Designing a helical minibinder against arsenate-mycothiol transferase ArsC2

The chemical problem at this site on ArsC2, an arsenate-mycothiol transferase from Actinomycetes, is that greasy and charged groups sit side by side. Leucine, isoleucine, valine and alanine mingle with glutamates and arginines on a largely helical surface, so a binder has to cover the hydrocarbon without leaving buried charges unpaired. Everything here, structures and outcomes alike, comes from a structure prediction model, and real binding may differ.

The target sequence is: MQRVITDSYERLAATARVTTHLVVLAERLAAERLDALAHIEGAPGSGLPRVLFVCSHNAGRSQLAAALLAHRAQGHVTVSSAGTHPASAVEPVVAQVLTEAGVPSAERAFPKPLTDEVVRAADIVITMGCGDACPVVAGRRYLDWPVADPEGAPIAVVRTLRDAIDAHITELLDSLPSAA

The starting binder, 64 residues long, is: SRRRKINEAYEEFKGILKAIENGESAKSQKRKFRRILRKLKKMGLSEEELEAYKKLFEMAVRMN

Predicted complex (target, then binder):
């Protein structure tokens, strides 16, 4: 257990440009990993469906998808996101297009690395352009959502990407046993 | 430097986590932890950052 705490701190420190608030982010990552571990140690198939979104930087696509699904699922799906090469910060445009759609973004959202506990706890892994670095765990349901990277794109394009992701989420929710 | 002092405090904290894992007294480790919090407060860490350290310490204690 203590290794989850120190690993979370040290992995975020390795990708951080600035150490301000590092311990706050480390606490949040460690808590997520321990929640995932508790799920694994409970019983297979118990609890809520767990969906993990993965992109390269966890700064655009997977942050949009996670916020949209968390909002629409109304607490009936456990949602996580991660990057194979996490950026130092979430793109500001993510919060902007979510607010326009009436979707709250997570307080102090941050790019996260992939962690063994979160990947193993996921029932569904949804890849959004992570290439060869995408996680592979036997027995998991895998989906690929080919969504362009919104970095540097005009806001109108980012709105279109948000709406495309939202359409994928509608299809996903229709496929889940407890969909709202 | 501030960064170096923060890193030193983190290394002390890591030592506390290891001691708890190895079964050393939680009361003794809590006293050491409070000293680390005082150092960090003097270095200007925010209340949010100090609370995060407290949550991590509590997380480590509850799991042992």
């Amino acid at each position: 257990m203590q290794r989850v705490i120190t690993d979370s701190y040290e992995r975020l420190a390795a990708t951080a440009r600035v150490t301000t608030h590092l311990v706050v982010l480390a606490e949040r990552l460690a808590a997520e990993r321990l929640d995932a571990l508790a799920h694994i140690e409970g019983a297979p198939g118990s609890g809520l469906p767990r969906v993990l979104f993965v992109c390269s930087h966890n700064a655009g696509r997977s942050q949009l998808a996670a916020a949209l699904l968390a909002h629409r699922a109304q607490g009936h799906v456990t949602v996580s996101s991660a990057g194979t090469h996490p950026a130092s910060a979430v793109e500001p445009v993510v919060a902007q297009v979510l607010t326009e759609a009436g979707v709250p973004s997570a307080e102090r959202a941050f790019p996260k690395p992939l962690t063994d506990e979160v990947v193993r706890a996921a029932d569904i892994v949804i890849t959004m352009g992570c290439g060869d670095a995408c996680p592979v765990v036997a027995g998991r349901r895998y989906l690929d959502w080919p969504v362009a990277d919104p970095e540097g794109a005009p806001i109108a394009v980012v709105r279109t990407l948000r709406d495309a992701i939202d359409a994928h989420i509608t299809e996903l929710l229709d496929s889940l046993p407890s969909a709202a | 430097s501030r960064r170096r002092k923060i890193n030193e405090a983190y290394e002390e904290f890591k030592g506390i986590l290891k001691a708890i894992e190895n079964g050393e007294s939680a009361k003794s480790q809590k006293r050491k932890f409070r000293r680390i919090l005082r150092k960090l407060k003097k270095m200007g860490l925010s209340e949010e950052e100090l609370e995060a350290y407290k949550k991590l310490f509590e997380m480590a204690v509850r799991m042992n």

The binder lays its first helix against the target's Q2, I5, T6, Y9 and E10. Its third helix runs from the target's H21, V23 and V24 past E27 to A31 and L34. Every edit is made in the binder, and each variant is compared with the template, the best design so far, which is initially the starting sequence.

With E49T and N64E, predicted binding is much weaker. In the template, binder E49 hydrogen-bonds to the backbone of target H21 and lies against V23 and V24, while binder N64 hydrogen-bonds to target Q2. Threonine may be too short to do the glutamate's job, but the variant has no reliable placement, and either edit could be responsible.

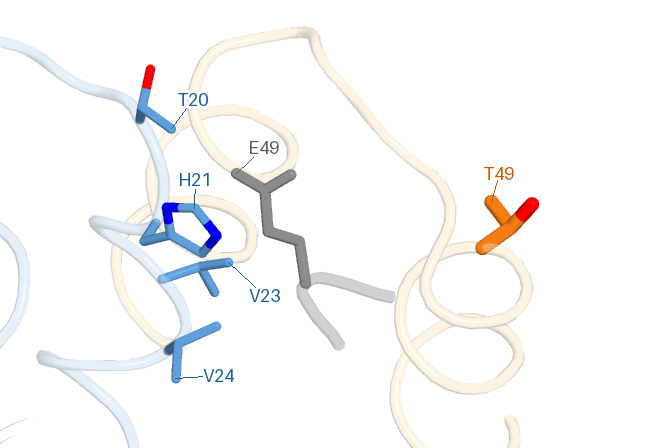
E49T on the template's pose near target T20, H21, V23 and V24, with the old side chain gray, the new one orange and target residues blue. These views use one predicted model apiece and draw its polar contacts as dashes; the discussion ignores those that don't recur across predictions.

F13L with L56V sharply reduces predicted binding. Binder F13 has no consistent contact with the target, whereas L56 rests on target I5 and E27. Valine shortens that reach, and losing the phenylalanine could disturb the binder's own packing. The model cannot settle on a pose.

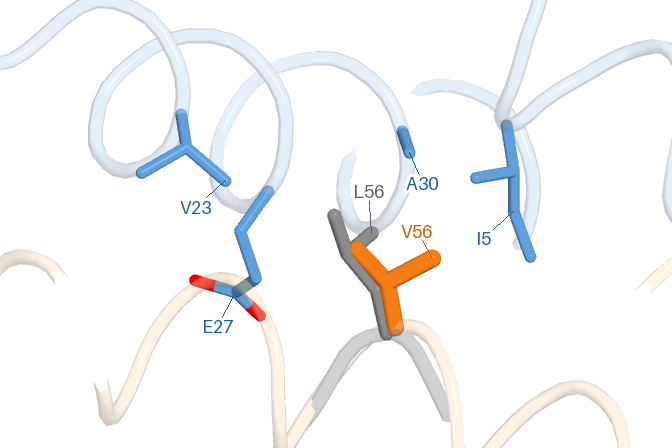
L56V on the template's pose beside target I5, V23, E27 and A30.

K14Y and L56I together leave predicted binding far weaker. Binder Y14 touches target T6, Y9 and E10, but replaces the lysine's salt bridge to E10 with a hydrogen bond. Binder I56 meets target V23, A26 and E27 and lets go of I5, as does binder L17. Binder Y10 and E49 also lose their hydrogen bonds, and new ones from binder E21 to target T6 apparently do not compensate.

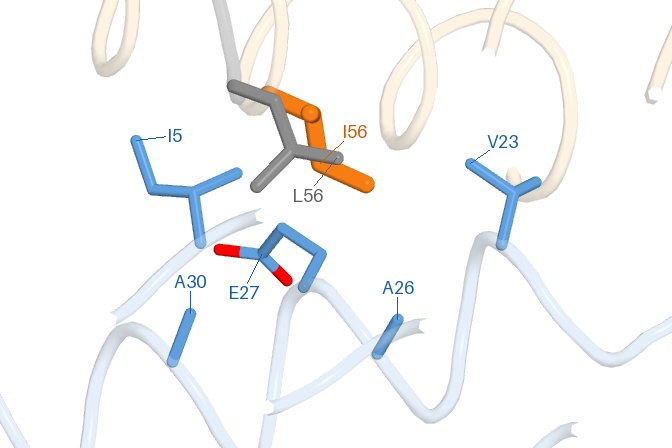
L56I among target I5, V23, A26, E27 and A30.

For Y10I plus M63F, predicted binding is reduced. Binder Y10 packs against target Y9 and hydrogen-bonds to E10, whereas isoleucine only grazes Y9 and T19. Binder F63 keeps target L34 but loses M1, and the salt bridge from binder K14 disappears. A flat ring may cover the target's tyrosine better than a branched side chain.

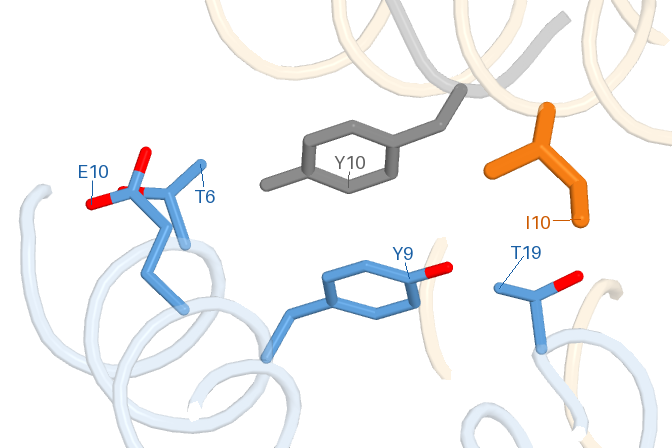
Y10I with target T6, Y9, E10 and T19.

The pair E21Y and K30R gives much weaker predicted binding. Binder position 21 rests on target Q2 before and after, and position 30, in the second helix, has no lasting contact either way. The contacts do not explain this loss.

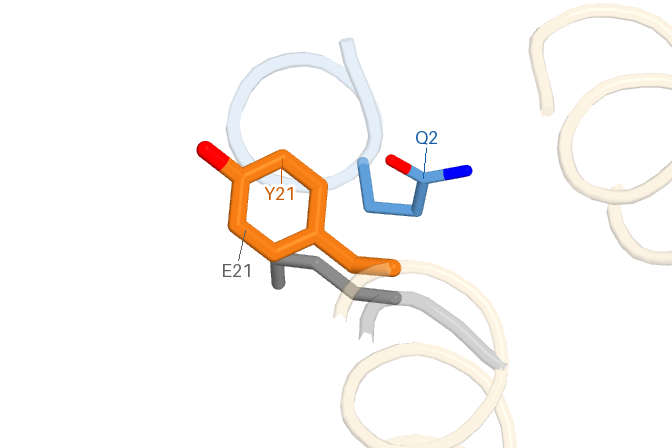
E21Y next to target Q2.

Predicted binding under E21Q and L56A is greatly reduced. The first edit removes a charge beside target Q2, and the second strips away most of the side chain that spans target I5 and E27. A gap there is plausible, though no dependable pose is available to check.

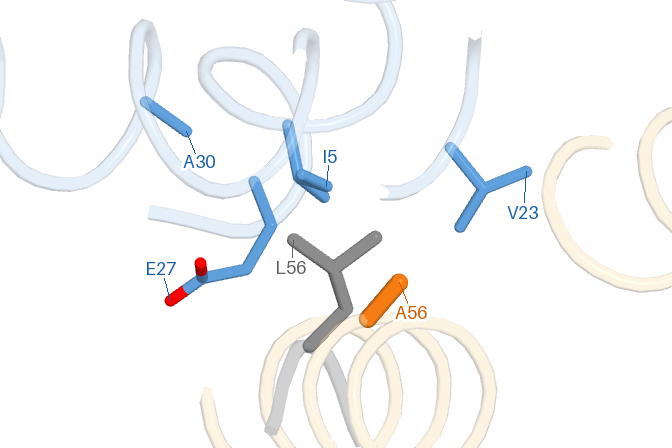
L56A with target I5, V23, E27 and A30.

L17V combined with L56Y makes predicted binding far weaker. Both binder leucines touch target I5 in the template, so this variant shrinks one neighbor of that residue and makes the other larger and more polar. The model finds no convincing arrangement for the result.

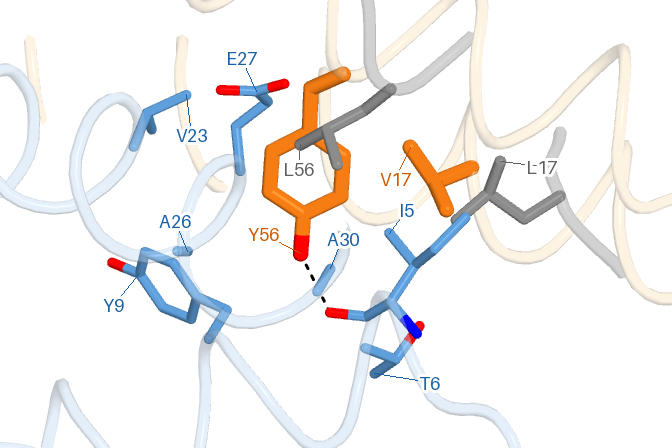
L56Y and L17V with target I5, T6, Y9, V23, E27 and A30.

When L56F is paired with M59F, predicted binding drops steeply, and the placement is again uncertain. Binder M59 normally lies across target I5, A31 and L34, a helical turn along from L56. Both edits preserve hydrophobicity, which suggests that rigid rings are the wrong shape for at least one of these spots.

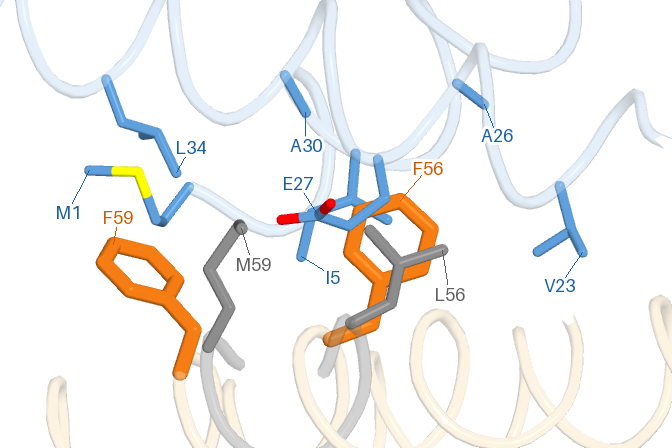
L56F and M59F with target M1, I5, V23, E27, A30 and L34.

E21Y together with A52R yields greatly reduced predicted binding and no trustworthy pose. Binder A52 sits against target V23 and V24, where a long, charged arginine could be hard to accommodate. However, E21Y also belongs to an earlier weakened variant, so the arginine cannot take sole blame.

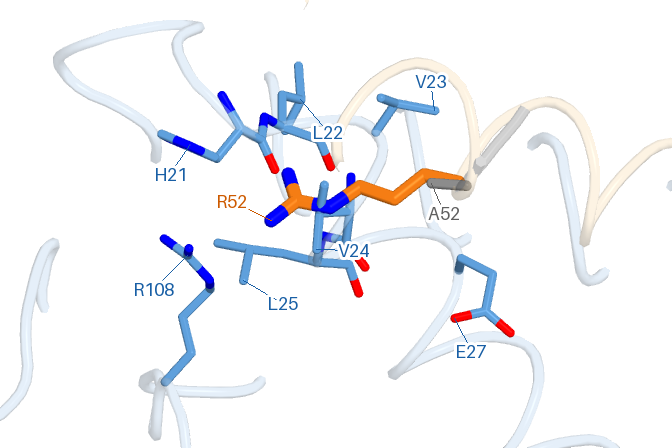
A52R on the template's pose near target H21, V23, V24, E27 and R108.

With N7D and Y10F, predicted binding is stronger. Binder position 7, previously without a steady contact, now brushes target Y9. Binder F10 keeps a ring on Y9 while giving up the contact and hydrogen bond with target E10. That bond is evidently dispensable here, and a less polar ring may suit the patch, though the edits share the credit. Both are carried into the new template.

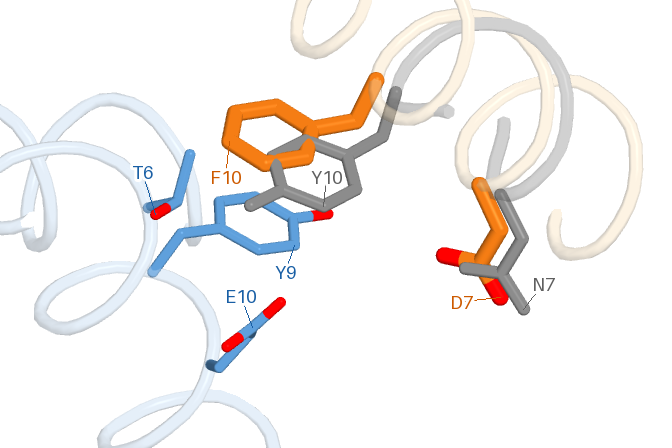
Y10F and N7D beside target T6, Y9 and E10.

Adding R2K and I6D improves predicted binding. Neither position had a consistent contact. Now binder K2 lightly touches target V18 and H21, and D6 makes a backbone hydrogen bond with target Y9. The unedited binder R3 also joins in, lying on target A13 and L22 and hydrogen-bonding to the backbone of A13. The gain probably comes from seating the start of the first helix.

This variant becomes the template. In it, binder D7 hydrogen-bonds to target Y9, F10 covers target I5, T6 and Y9, and M59 lies along target E27, A30, A31 and L34.

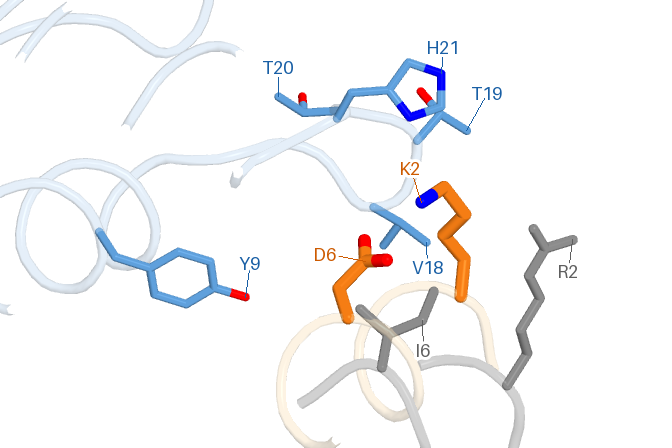
I6D and R2K near target Y9, V18, T19, T20 and H21.

F13K with E49Y makes predicted binding much weaker. Binder F13 only skims target I5, but a lysine there might upset the binder's core. Tyrosine displaces the glutamate that hydrogen-bonds to target H21 and rests on V23. Without a credible pose, both explanations remain open.

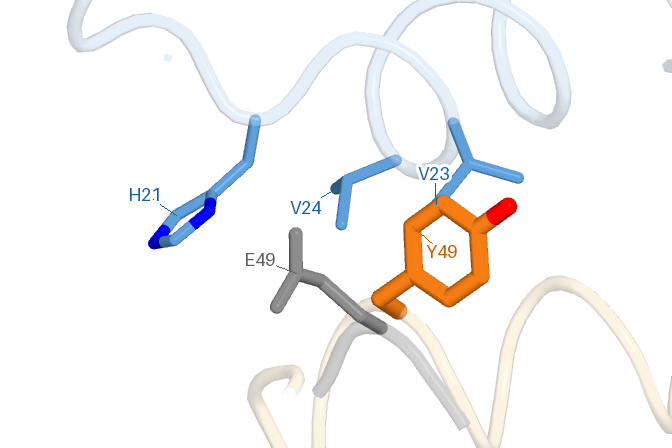
E49Y on the template's pose beside target H21, V23 and V24.

For D6Q and E49L, predicted binding is heavily reduced. Binder Q6 loses the bond with target Y9 and makes only glancing contact with T19 and T20. Binder L49 keeps target V23 but loses H21, to which its side chain cannot hydrogen-bond. Binder R3 releases target A13 and L22, and binder E48 ends up near the like-charged target E107. Both helices seem less well anchored.

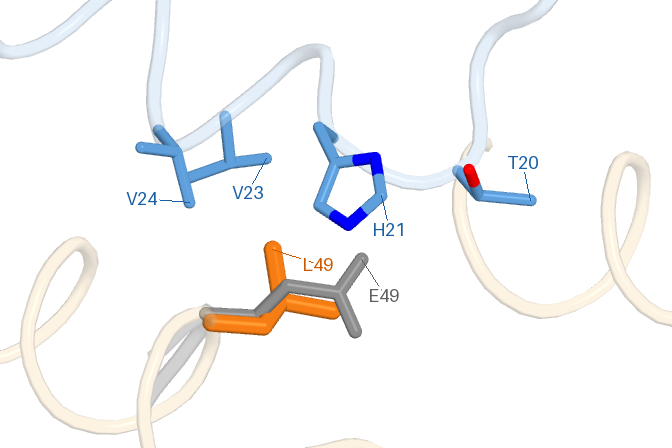
E49L with target T20, H21, V23 and V24.

The combination of F10Y and Y53L gives far weaker predicted binding. Binder L53 still touches target V23, but Y10 leaves target I5 and T6 for Y9 and V23. The whole binder shifts, gaining a salt bridge from its K18 to target E10 while its R3 loses hold. This fits a preference for phenylalanine at position 10, although the smaller residue at 53 could also drive the move.

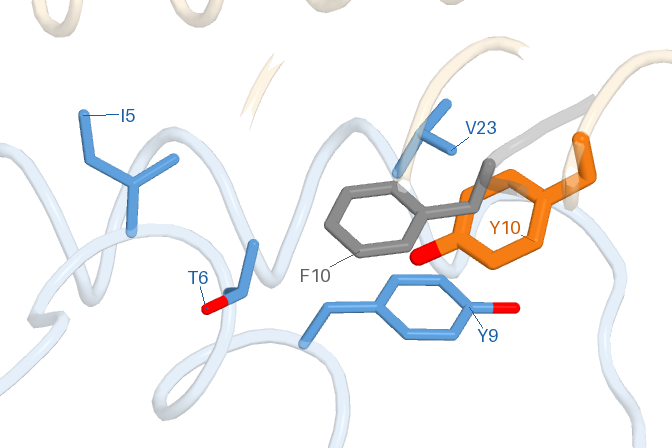
F10Y among target I5, T6, Y9 and V23.

D7E and M59Q reduce predicted binding substantially. Binder E7, a methylene longer than aspartate, loses the hydrogen bond to target Y9. Binder Q59 retains only target L34, perhaps because an amide is a poor partner for the methyl groups of A30 and A31. Binder R3 also trades target A13 and L22 for T19.

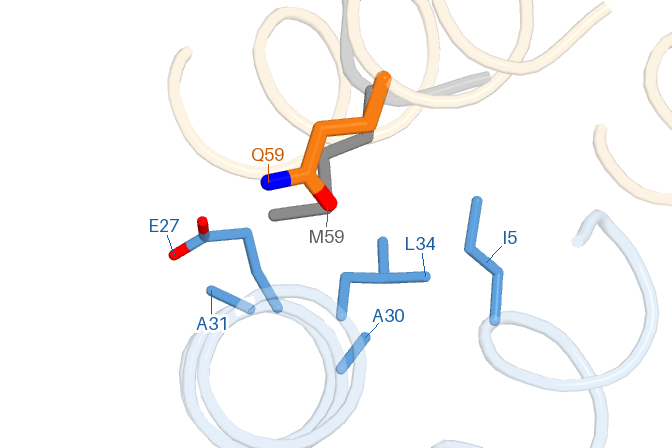
M59Q with target I5, E27, A30, A31 and L34.

With E49Y and A60L, predicted binding is much reduced. Binder Y49 still lies on target H21 and V23 but forms no hydrogen bond, and L60 presses on target Q2 and I5, which alanine hardly reaches. Meanwhile binder R3 loses target A13 and F10 loses target T6. The added bulk may be nudging the first helix out of place.

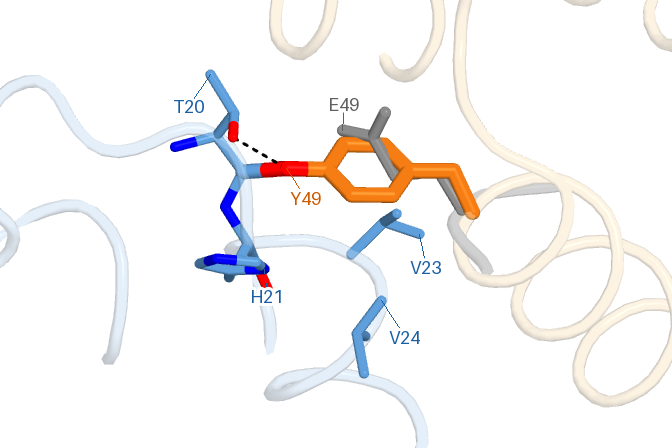
E49Y beside target T20, H21, V23 and V24.

F10V with M59D leaves predicted binding far weaker. Binder V10 keeps target Y9 but no longer reaches I5 or T6. Binder D59 loses target A30 and A31 and puts a carboxylate near target E27, where repulsion is likely. The binder moves, and its R3 comes away from target A13 and L22.

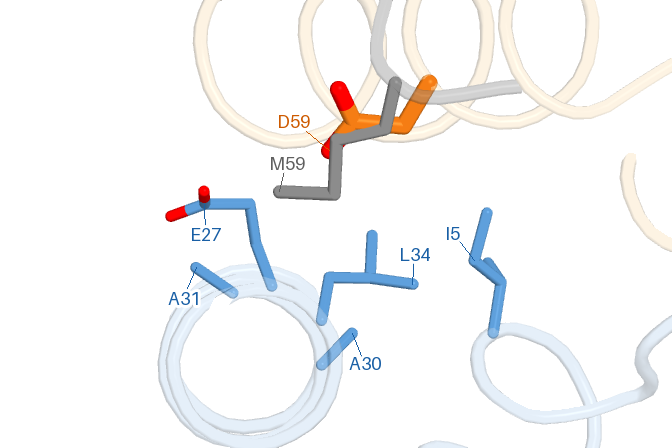
M59D with target I5, E27, A30, A31 and L34.

The best design overall carries R2K, I6D, N7D and Y10F. Its predicted binding is much stronger than that of the start, and its interface is modelled with confidence.

Its sequence is: SKRRKDDEAFEEFKGILKAIENGESAKSQKRKFRRILRKLKKMGLSEEELEAYKKLFEMAVRMN

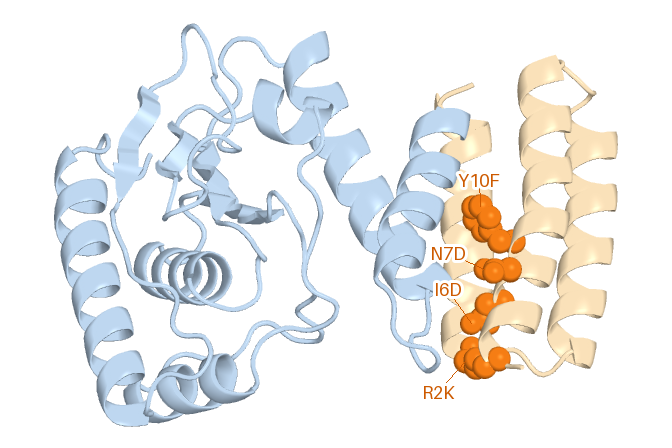
The final complex, with the target pale blue, the binder pale orange and the side chains that differ from the start as orange spheres.

Since the edits all come in pairs, the preferences at individual positions are inferences. The predictions favor a hydrophobic center built from binder F10 over target I5, T6 and Y9, L17 and L56 against target I5, and a flexible M59 along target A30, A31 and L34. A small residue at binder position 52 and a tyrosine at 53 cover target V23.

Around that center, they favor well-placed polar groups: binder D6 and D7 at target Y9, R3 at the backbone of target A13, E49 at target H21, and salt bridges from binder K14 and E48 to target E10 and R108 respectively. They argue against making position 56 smaller, beta-branched or aromatic, against replacing E49 or E21, against added bulk at 52 or 60, and against a polar residue at 59, particularly an acid beside the target's E27.